Fitting a minibinder to a RimJ/RimL family acetyltransferase

A surface that mixes oily side chains with charged ones poses an awkward chemical problem: a binder must shield the hydrophobic groups from water without stranding the neighbouring charges. This site, on a RimJ/RimL family protein N-acetyltransferase from Bacillales, offered such a mixture, with aliphatic and aromatic residues lying among glutamates and polar loops.

The target sequence, possibly one domain of the protein, was: MSTIELKNGNKAIIRRAVVEDAEQLLTLSQSIIEEGNYMVTSPGELNITVDEEKQWIGEHIDSPGFAIFVAEIDTKIVGFINFQNGSRKNIEHSGSFGMSVEKYTRELGIGQSLIRVLLEWAQNNSLIEKVGLSVFADNHRAIQIYKKFGFEVEGRRKKEIKKSDGQYIDDILMYRFV

The starting minibinder, 73 residues long, was: DVEELFEEAMRGFSPRQRRFFRRNERRYRREFERLQERALELFRRRMADLAEAKSEEDLDRKIRAFLYRYGFR

All structures and binding effects described here were predicted by computation, and none was observed in an experiment.

The starting binder engaged the target mainly through two helices. Helix 3 ran past the target's Gln55, Glu59, Phe66 and the loop around Ser87, while helix 4 lay against its Ile48, Glu52 and Trp56. Each variant introduced one or more replacements into the template, meaning the best binder up to that point.

The first variant carried Tyr70→Asn in helix 4, where the tyrosine had rested against the target's Trp56 and Glu59 and hydrogen-bonded to the latter. Predicted affinity was essentially unaltered, and the template stayed. The asparagine gave up those contacts and formed a hydrogen bond to target Gln84, which may have offset the loss of the ring.

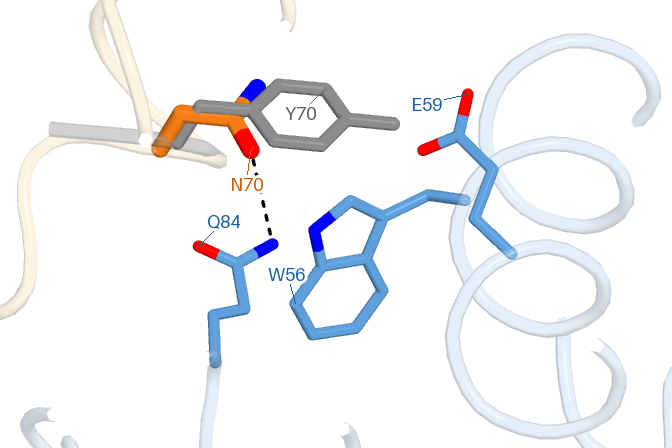
Tyr70→Asn with target Trp56, Glu59 and Gln84, showing the old side chain in gray, the new one in orange and target residues in blue. Here and below, any dashes link polar atoms that lie close in one sampled model; the text counts only contacts that most of the models share.

Arg69→Leu replaced a helix 4 arginine that lay against the target's Ile48 and Trp56, hydrogen-bonded to Ser29 and formed a salt bridge with Glu53. Put simply, the binder was predicted to stick more tightly, and this variant became the template. Leucine kept the contacts with Ile48 and Trp56, including a backbone hydrogen bond to the latter, and also touched Glu52. Meanwhile, the binder's Arg73 took over the bonds to Ser29 and Glu53. The likely benefit was a division of labour, with leucine covering the hydrophobic patch and another arginine satisfying the polar groups.

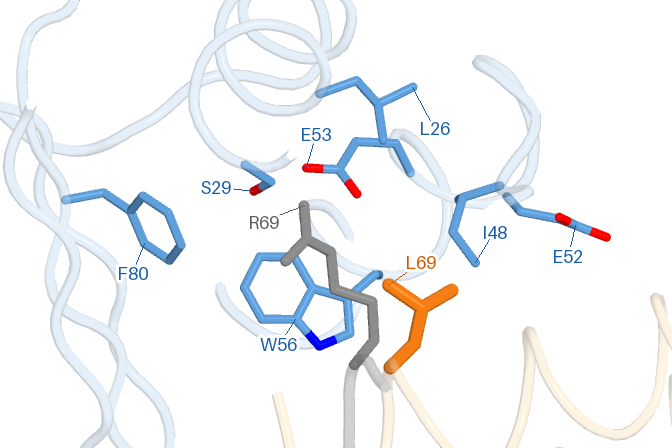
Arg69→Leu with target Ser29, Ile48, Glu52, Glu53 and Trp56.

Glu37→Arg/Arg38→Met altered helix 3, where the glutamate had grazed target Ser87 and the arginine had leaned on Phe66. The change hurt predicted binding and was dropped. The new arginine reached target Ile91, and methionine lay against Phe66 and Ser87. Packing thus survived, and these contacts did not explain the decline.

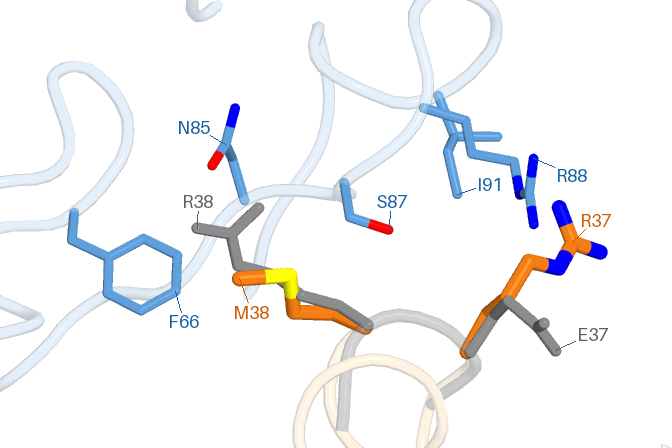
Glu37→Arg/Arg38→Met with target Phe66, Ser87 and Ile91, the old binder overlaid on the new pose.

Arg46→Glu/Arg61→Glu reversed two charges. Arg46 in helix 3 had hydrogen-bonded to target Gln55, while Arg61 in helix 4 had bonded to the backbone of target Asn47 and paired with Glu52. Predicted affinity was severely compromised, and the template was kept. No reliable bound arrangement emerged. Repulsion from the target's glutamates was a plausible cause, though the two replacements could not be judged separately.

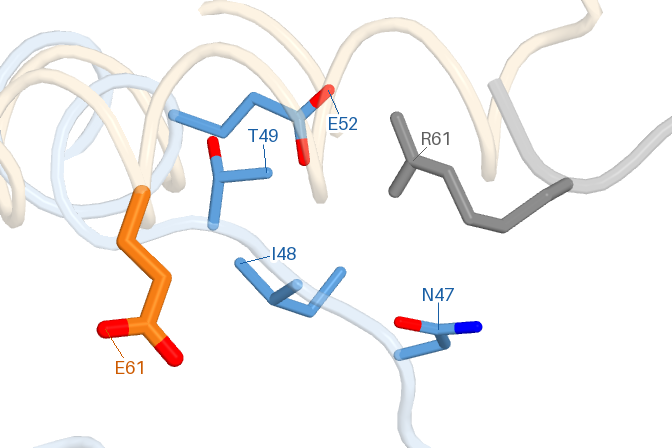
Arg61→Glu overlaid on the template's pose, with target Asn47 and Glu52.

Arg61→Tyr/Ala65→Gly changed that same partner of target Asn47 and Glu52, along with an alanine one turn away that lightly touched Asn47, Ile48 and Glu52. This binder was expected to stick far less tightly and was set aside. It could not be placed on the target with confidence. Tyrosine cannot form a salt bridge and glycine tends to destabilize helices, so either might have contributed.

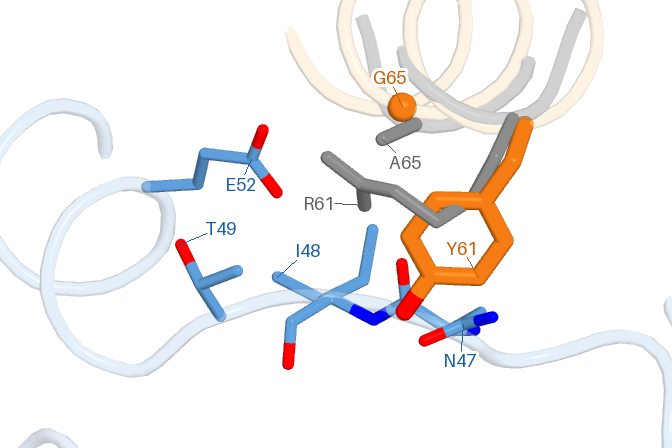
Arg61→Tyr/Ala65→Gly overlaid on the template's pose, with target Asn47, Ile48 and Glu52.

Gln36→Arg/Tyr70→Arg replaced a loop glutamine that brushed the target's Asn85 and Gly86, and the tyrosine lying on its Trp56 and Glu59. The change badly hurt computed binding and was not retained. There was no trustworthy complex to inspect. Since position 70 had earlier tolerated asparagine, losing the ring seemed an incomplete explanation, and an arginine may have fitted poorly at either position.

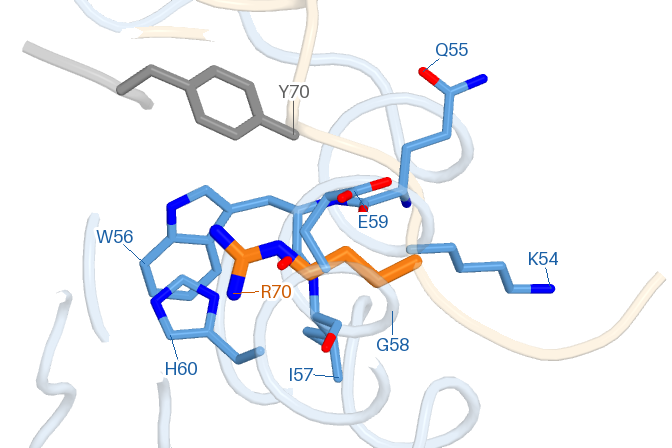
Tyr70→Arg overlaid on the template's pose, with target Gln55, Trp56 and Glu59.

Tyr68→Leu exchanged a helix 4 ring that nestled against the target's Thr41, Leu46 and Ile48. Predicted affinity was compromised, so tyrosine stayed. Leucine reached the same residues, although the binder's Phe72 lost contact with target Val40. Touching the same partners need not mean covering them equally well, and the broad ring probably filled this largely hydrophobic patch better.

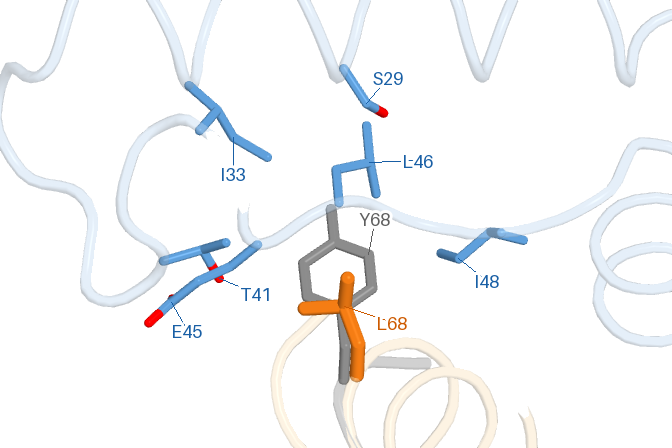
Tyr68→Leu with target Thr41, Leu46 and Ile48.

Lys62→Arg/Phe72→Asn also fell in helix 4. The lysine had no lasting contact with the target, and the phenylalanine sat against target Val40. In short, the binder was predicted to hold more tightly, and both replacements entered the template. Arg62 only skimmed target Glu52, and Asn72 only skimmed Val40, which hardly accounted for the gain. A polar residue may have suited position 72, or arginine the nearby acid, but neither was tested alone.

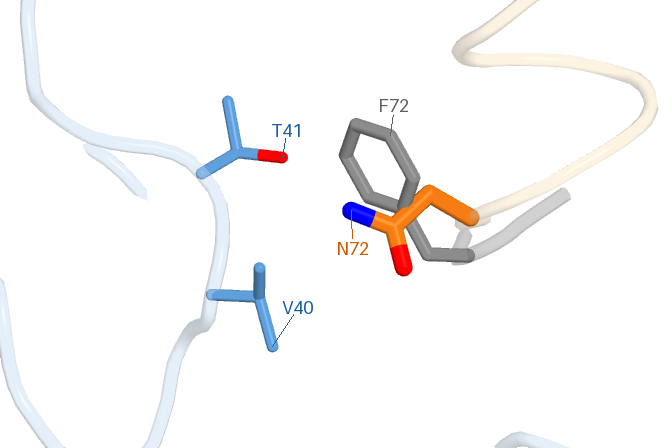
Phe72→Asn with target Val40 and Thr41.

Ala65→Phe/Leu69→Phe put rings on successive turns of helix 4. The alanine had just reached the target's Asn47, Ile48 and Glu52, while the leucine fitted against Ile48, Glu52 and Trp56. The change greatly weakened modelled binding and was discarded. No dependable pose was found, possibly because this face of the helix lay too close to the target to accept so much bulk.

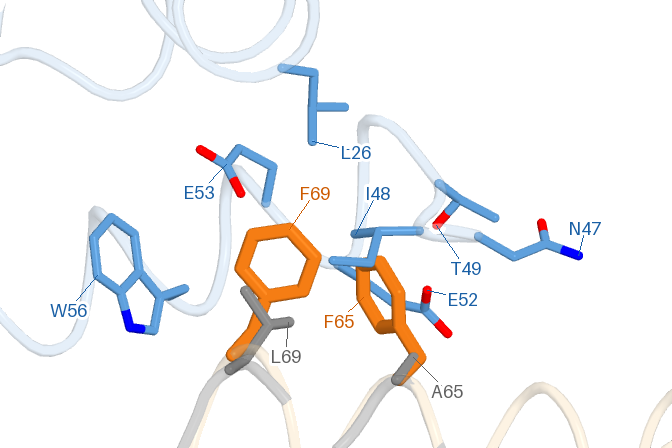
Ala65→Phe/Leu69→Phe overlaid on the template's pose, with target Ile48, Glu52 and Trp56.

Arg38→Glu/Arg61→Val replaced two arginines. In this template, Arg38 paired with target Glu59 and contacted Phe66 and Ser87, while Arg61 still held Asn47 and Glu52. Predicted affinity fell steeply, leaving the template as it was. The binder's position became uncertain. Both replacements removed a positive partner for a target glutamate, which again suggested a need for complementary charge.

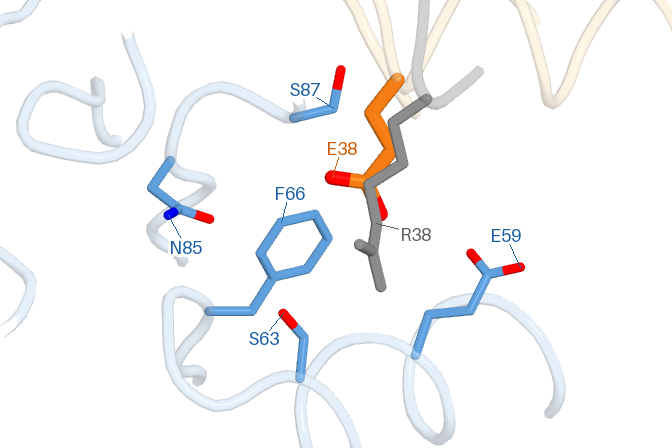
Arg38→Glu with target Glu59, Phe66 and Ser87.

Arg34→Gln/Glu37→Lys involved two salt bridges, from Arg34 in helix 2 to target Glu160 and from Glu37 to target Arg88. Put plainly, the binder was predicted to stick less tightly, and neither replacement was kept. Glutamine made only glancing contact with the target's Arg157 and Glu160, as did lysine with Ser87 and Ile91. The lost ion pairs probably mattered. Both variants with a positive residue at position 37 had now fared worse, consistent with repulsion from Arg88, though each carried a second replacement.

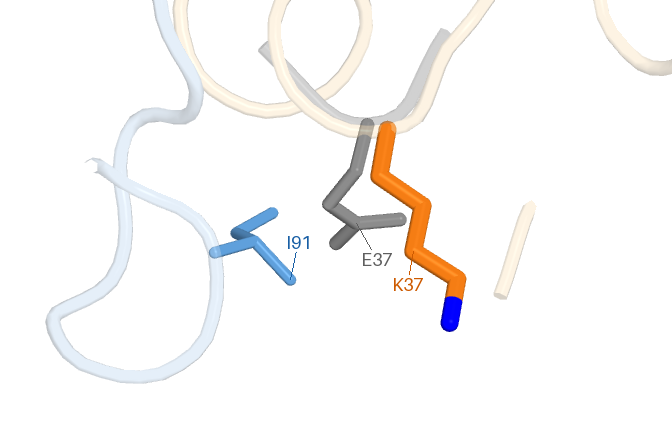
Glu37→Lys with target Ile91, the old binder overlaid on the new pose.

Ala65→Phe/Tyr68→Leu enlarged the residue beside target Asn47, Ile48 and Glu52 and shrank the one covering Thr41, Leu46 and Ile48. The change was very damaging to predicted binding and was abandoned. No convincing complex resulted. Leucine at position 68 had cost less on its own in an earlier template, so crowding by Phe65, present in two large declines, was a reasonable suspicion.

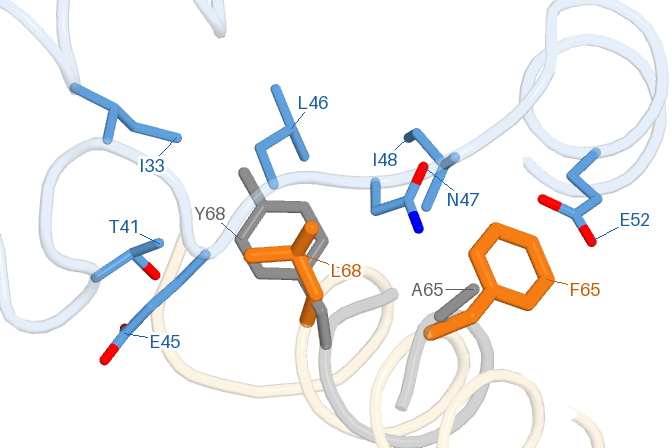
Ala65→Phe/Tyr68→Leu with target Thr41, Leu46, Ile48 and Glu52.

Arg46→Leu/Arg73→Trp made two charged positions hydrophobic. Arg46 had bonded to the target's Gln55 and Glu59, and the terminal Arg73 to Ser29 and Glu53 while lying on Trp56. Computed affinity was heavily compromised, and the template stood. The binder shifted on the target, with Leu46 finding no stable partner and Trp73 settling against target Gln84. The arginines' polar bonds had probably helped fix the original orientation.

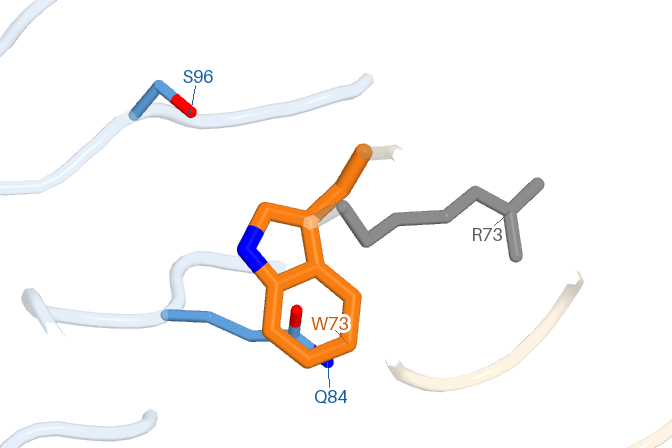
Arg73→Trp with target Gln84 and Ser96, the old binder overlaid on the new pose.

Gln36→His/Leu42→Lys changed the loop residue near target Asn85 and Gly86, and a helix 3 leucine resting on target Glu59. This binder was expected to hold less tightly and was passed over. Histidine scarcely reached target Arg157, and lysine brushed Phe66 instead of pairing with Glu59. The binder's Arg38 also left target Phe66 and Ser87 for Ser96, a rearrangement that may have cost more than new bonds elsewhere repaid.

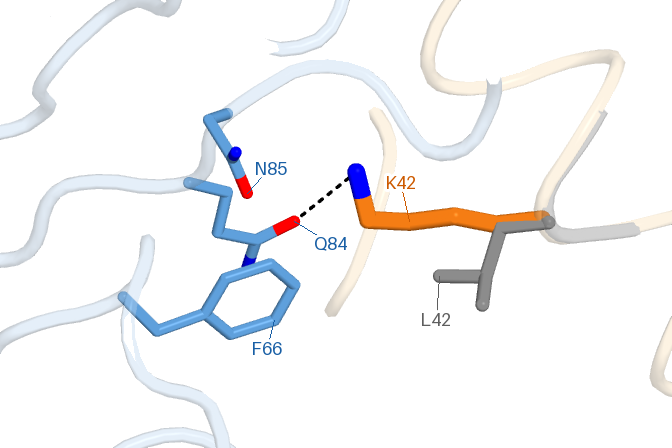
Leu42→Lys with target Phe66, Gln84 and Asn85, the old binder overlaid on the new pose.

Gln36→Ile altered only the loop glutamine, with its faint contacts to target Asn85 and Gly86. The change sharply hurt predicted binding, so glutamine remained. The variant had no credible placement, and such faint contacts could not explain so large an effect. Isoleucine, which branches close to the backbone, may have distorted the loop leading into helix 3. A sensitive loop would also fit the declines in the variants carrying arginine or histidine here.

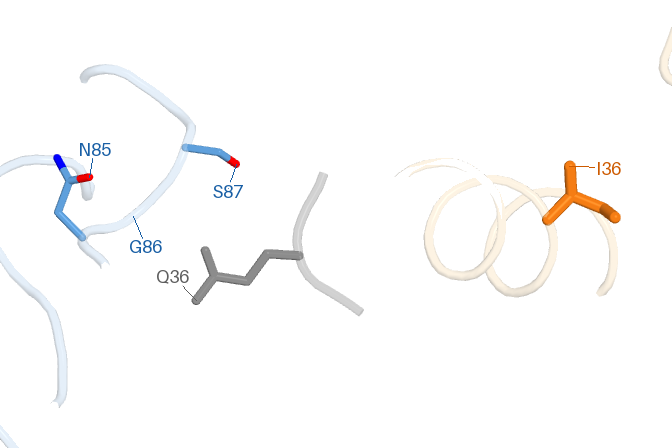
Gln36→Ile overlaid on the template's pose, with target Asn85, Gly86 and Ser87.

Arg61→Tyr/Arg73→Tyr replaced the arginines that formed salt bridges with target Glu52 and Glu53 and hydrogen bonds with Asn47 and Ser29. Modelled affinity was far lower, and both arginines were retained. The bound arrangement was unresolved. Tyrosine can donate a hydrogen bond but carries no positive charge, so the binder had presumably lost electrostatic anchors on both sides of its hydrophobic contacts.

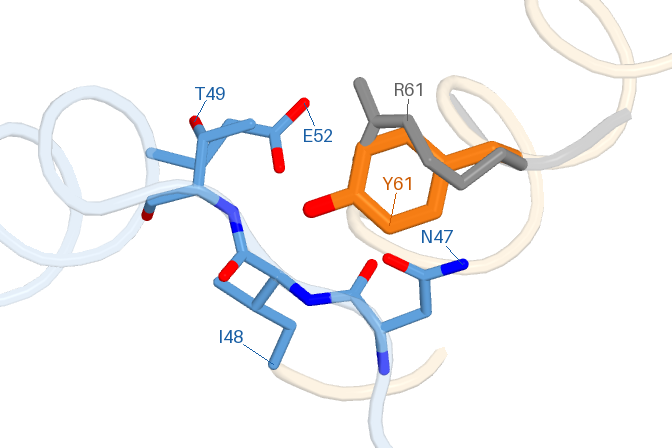
Arg61→Tyr overlaid on the template's pose, with target Asn47 and Glu52.

Leu42→Ile/Met47→Ala modified helix 3, where the leucine touched target Glu59 and the methionine had no consistent target partner. Put simply, the binder was predicted to stick more tightly, and it became the template. Isoleucine still lay on Glu59 and alanine made no lasting contact, but the binder's Arg45 gained a salt bridge to Glu59. A subtle adjustment of the helix may have allowed this, and either replacement could have been responsible.

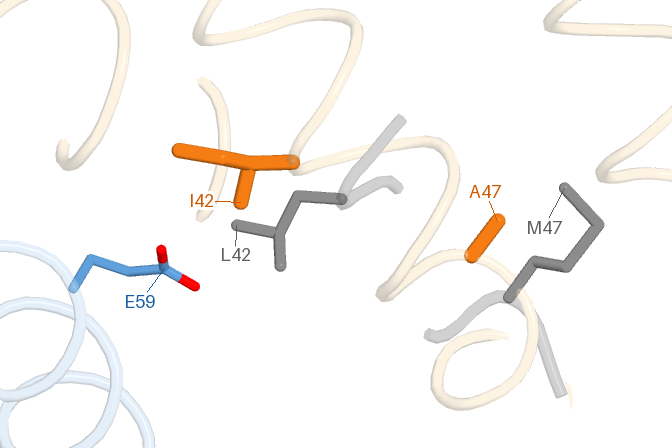
Leu42→Ile/Met47→Ala with target Glu59.

That variant was the best overall. It carried Leu42→Ile/Met47→Ala/Lys62→Arg/Arg69→Leu/Phe72→Asn, had a confidently modelled interface, and was predicted to bind far better than the starting design.

Its sequence was: DVEELFEEAMRGFSPRQRRFFRRNERRYRREFERLQERALEIFRRRAADLAEAKSEEDLDRRIRAFLYLYGNR

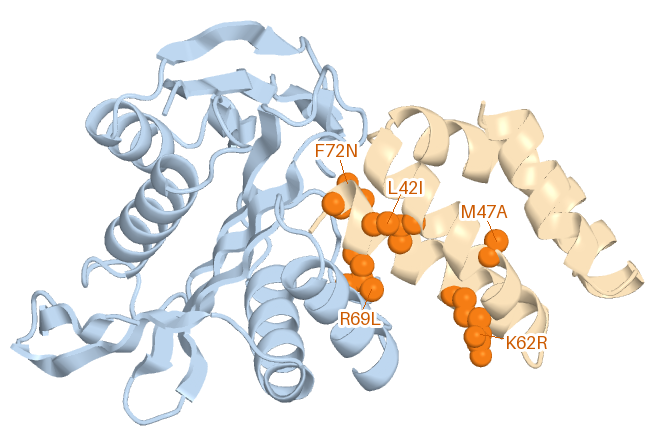
The whole final complex, with the target in pale blue, the binder in pale orange and side chains that differ from the start as orange spheres.

Taken together, the predictions favoured a closely fitting hydrophobic centre on helix 4. Binder position 68 did better with tyrosine than leucine over the target's Thr41, Leu46 and Ile48, and position 69 did better with leucine than arginine against Ile48 and Trp56. Tyr70 also covered target Trp56, but gave way to asparagine without evident cost in the starting design.

Around that centre, they favoured complementary charges: binder Arg61 facing target Glu52, Arg73 facing Glu53 and Ser29, Arg45 and Arg46 facing Glu59, and Glu37 facing Arg88. The best design also kept Arg38 against the target's Phe66 and the loop around Ser87, with an aliphatic residue at position 42. Most of these preferences rested on paired replacements, so the pattern was firmer than any single assignment.

The predictions argued against neutralizing or reversing those charges and against crowding positions 65 and 69 with aromatic rings. They also favoured keeping alanine at 65 and glutamine at 36, two binder residues that hardly touched the target but may have let their neighbours sit properly against it.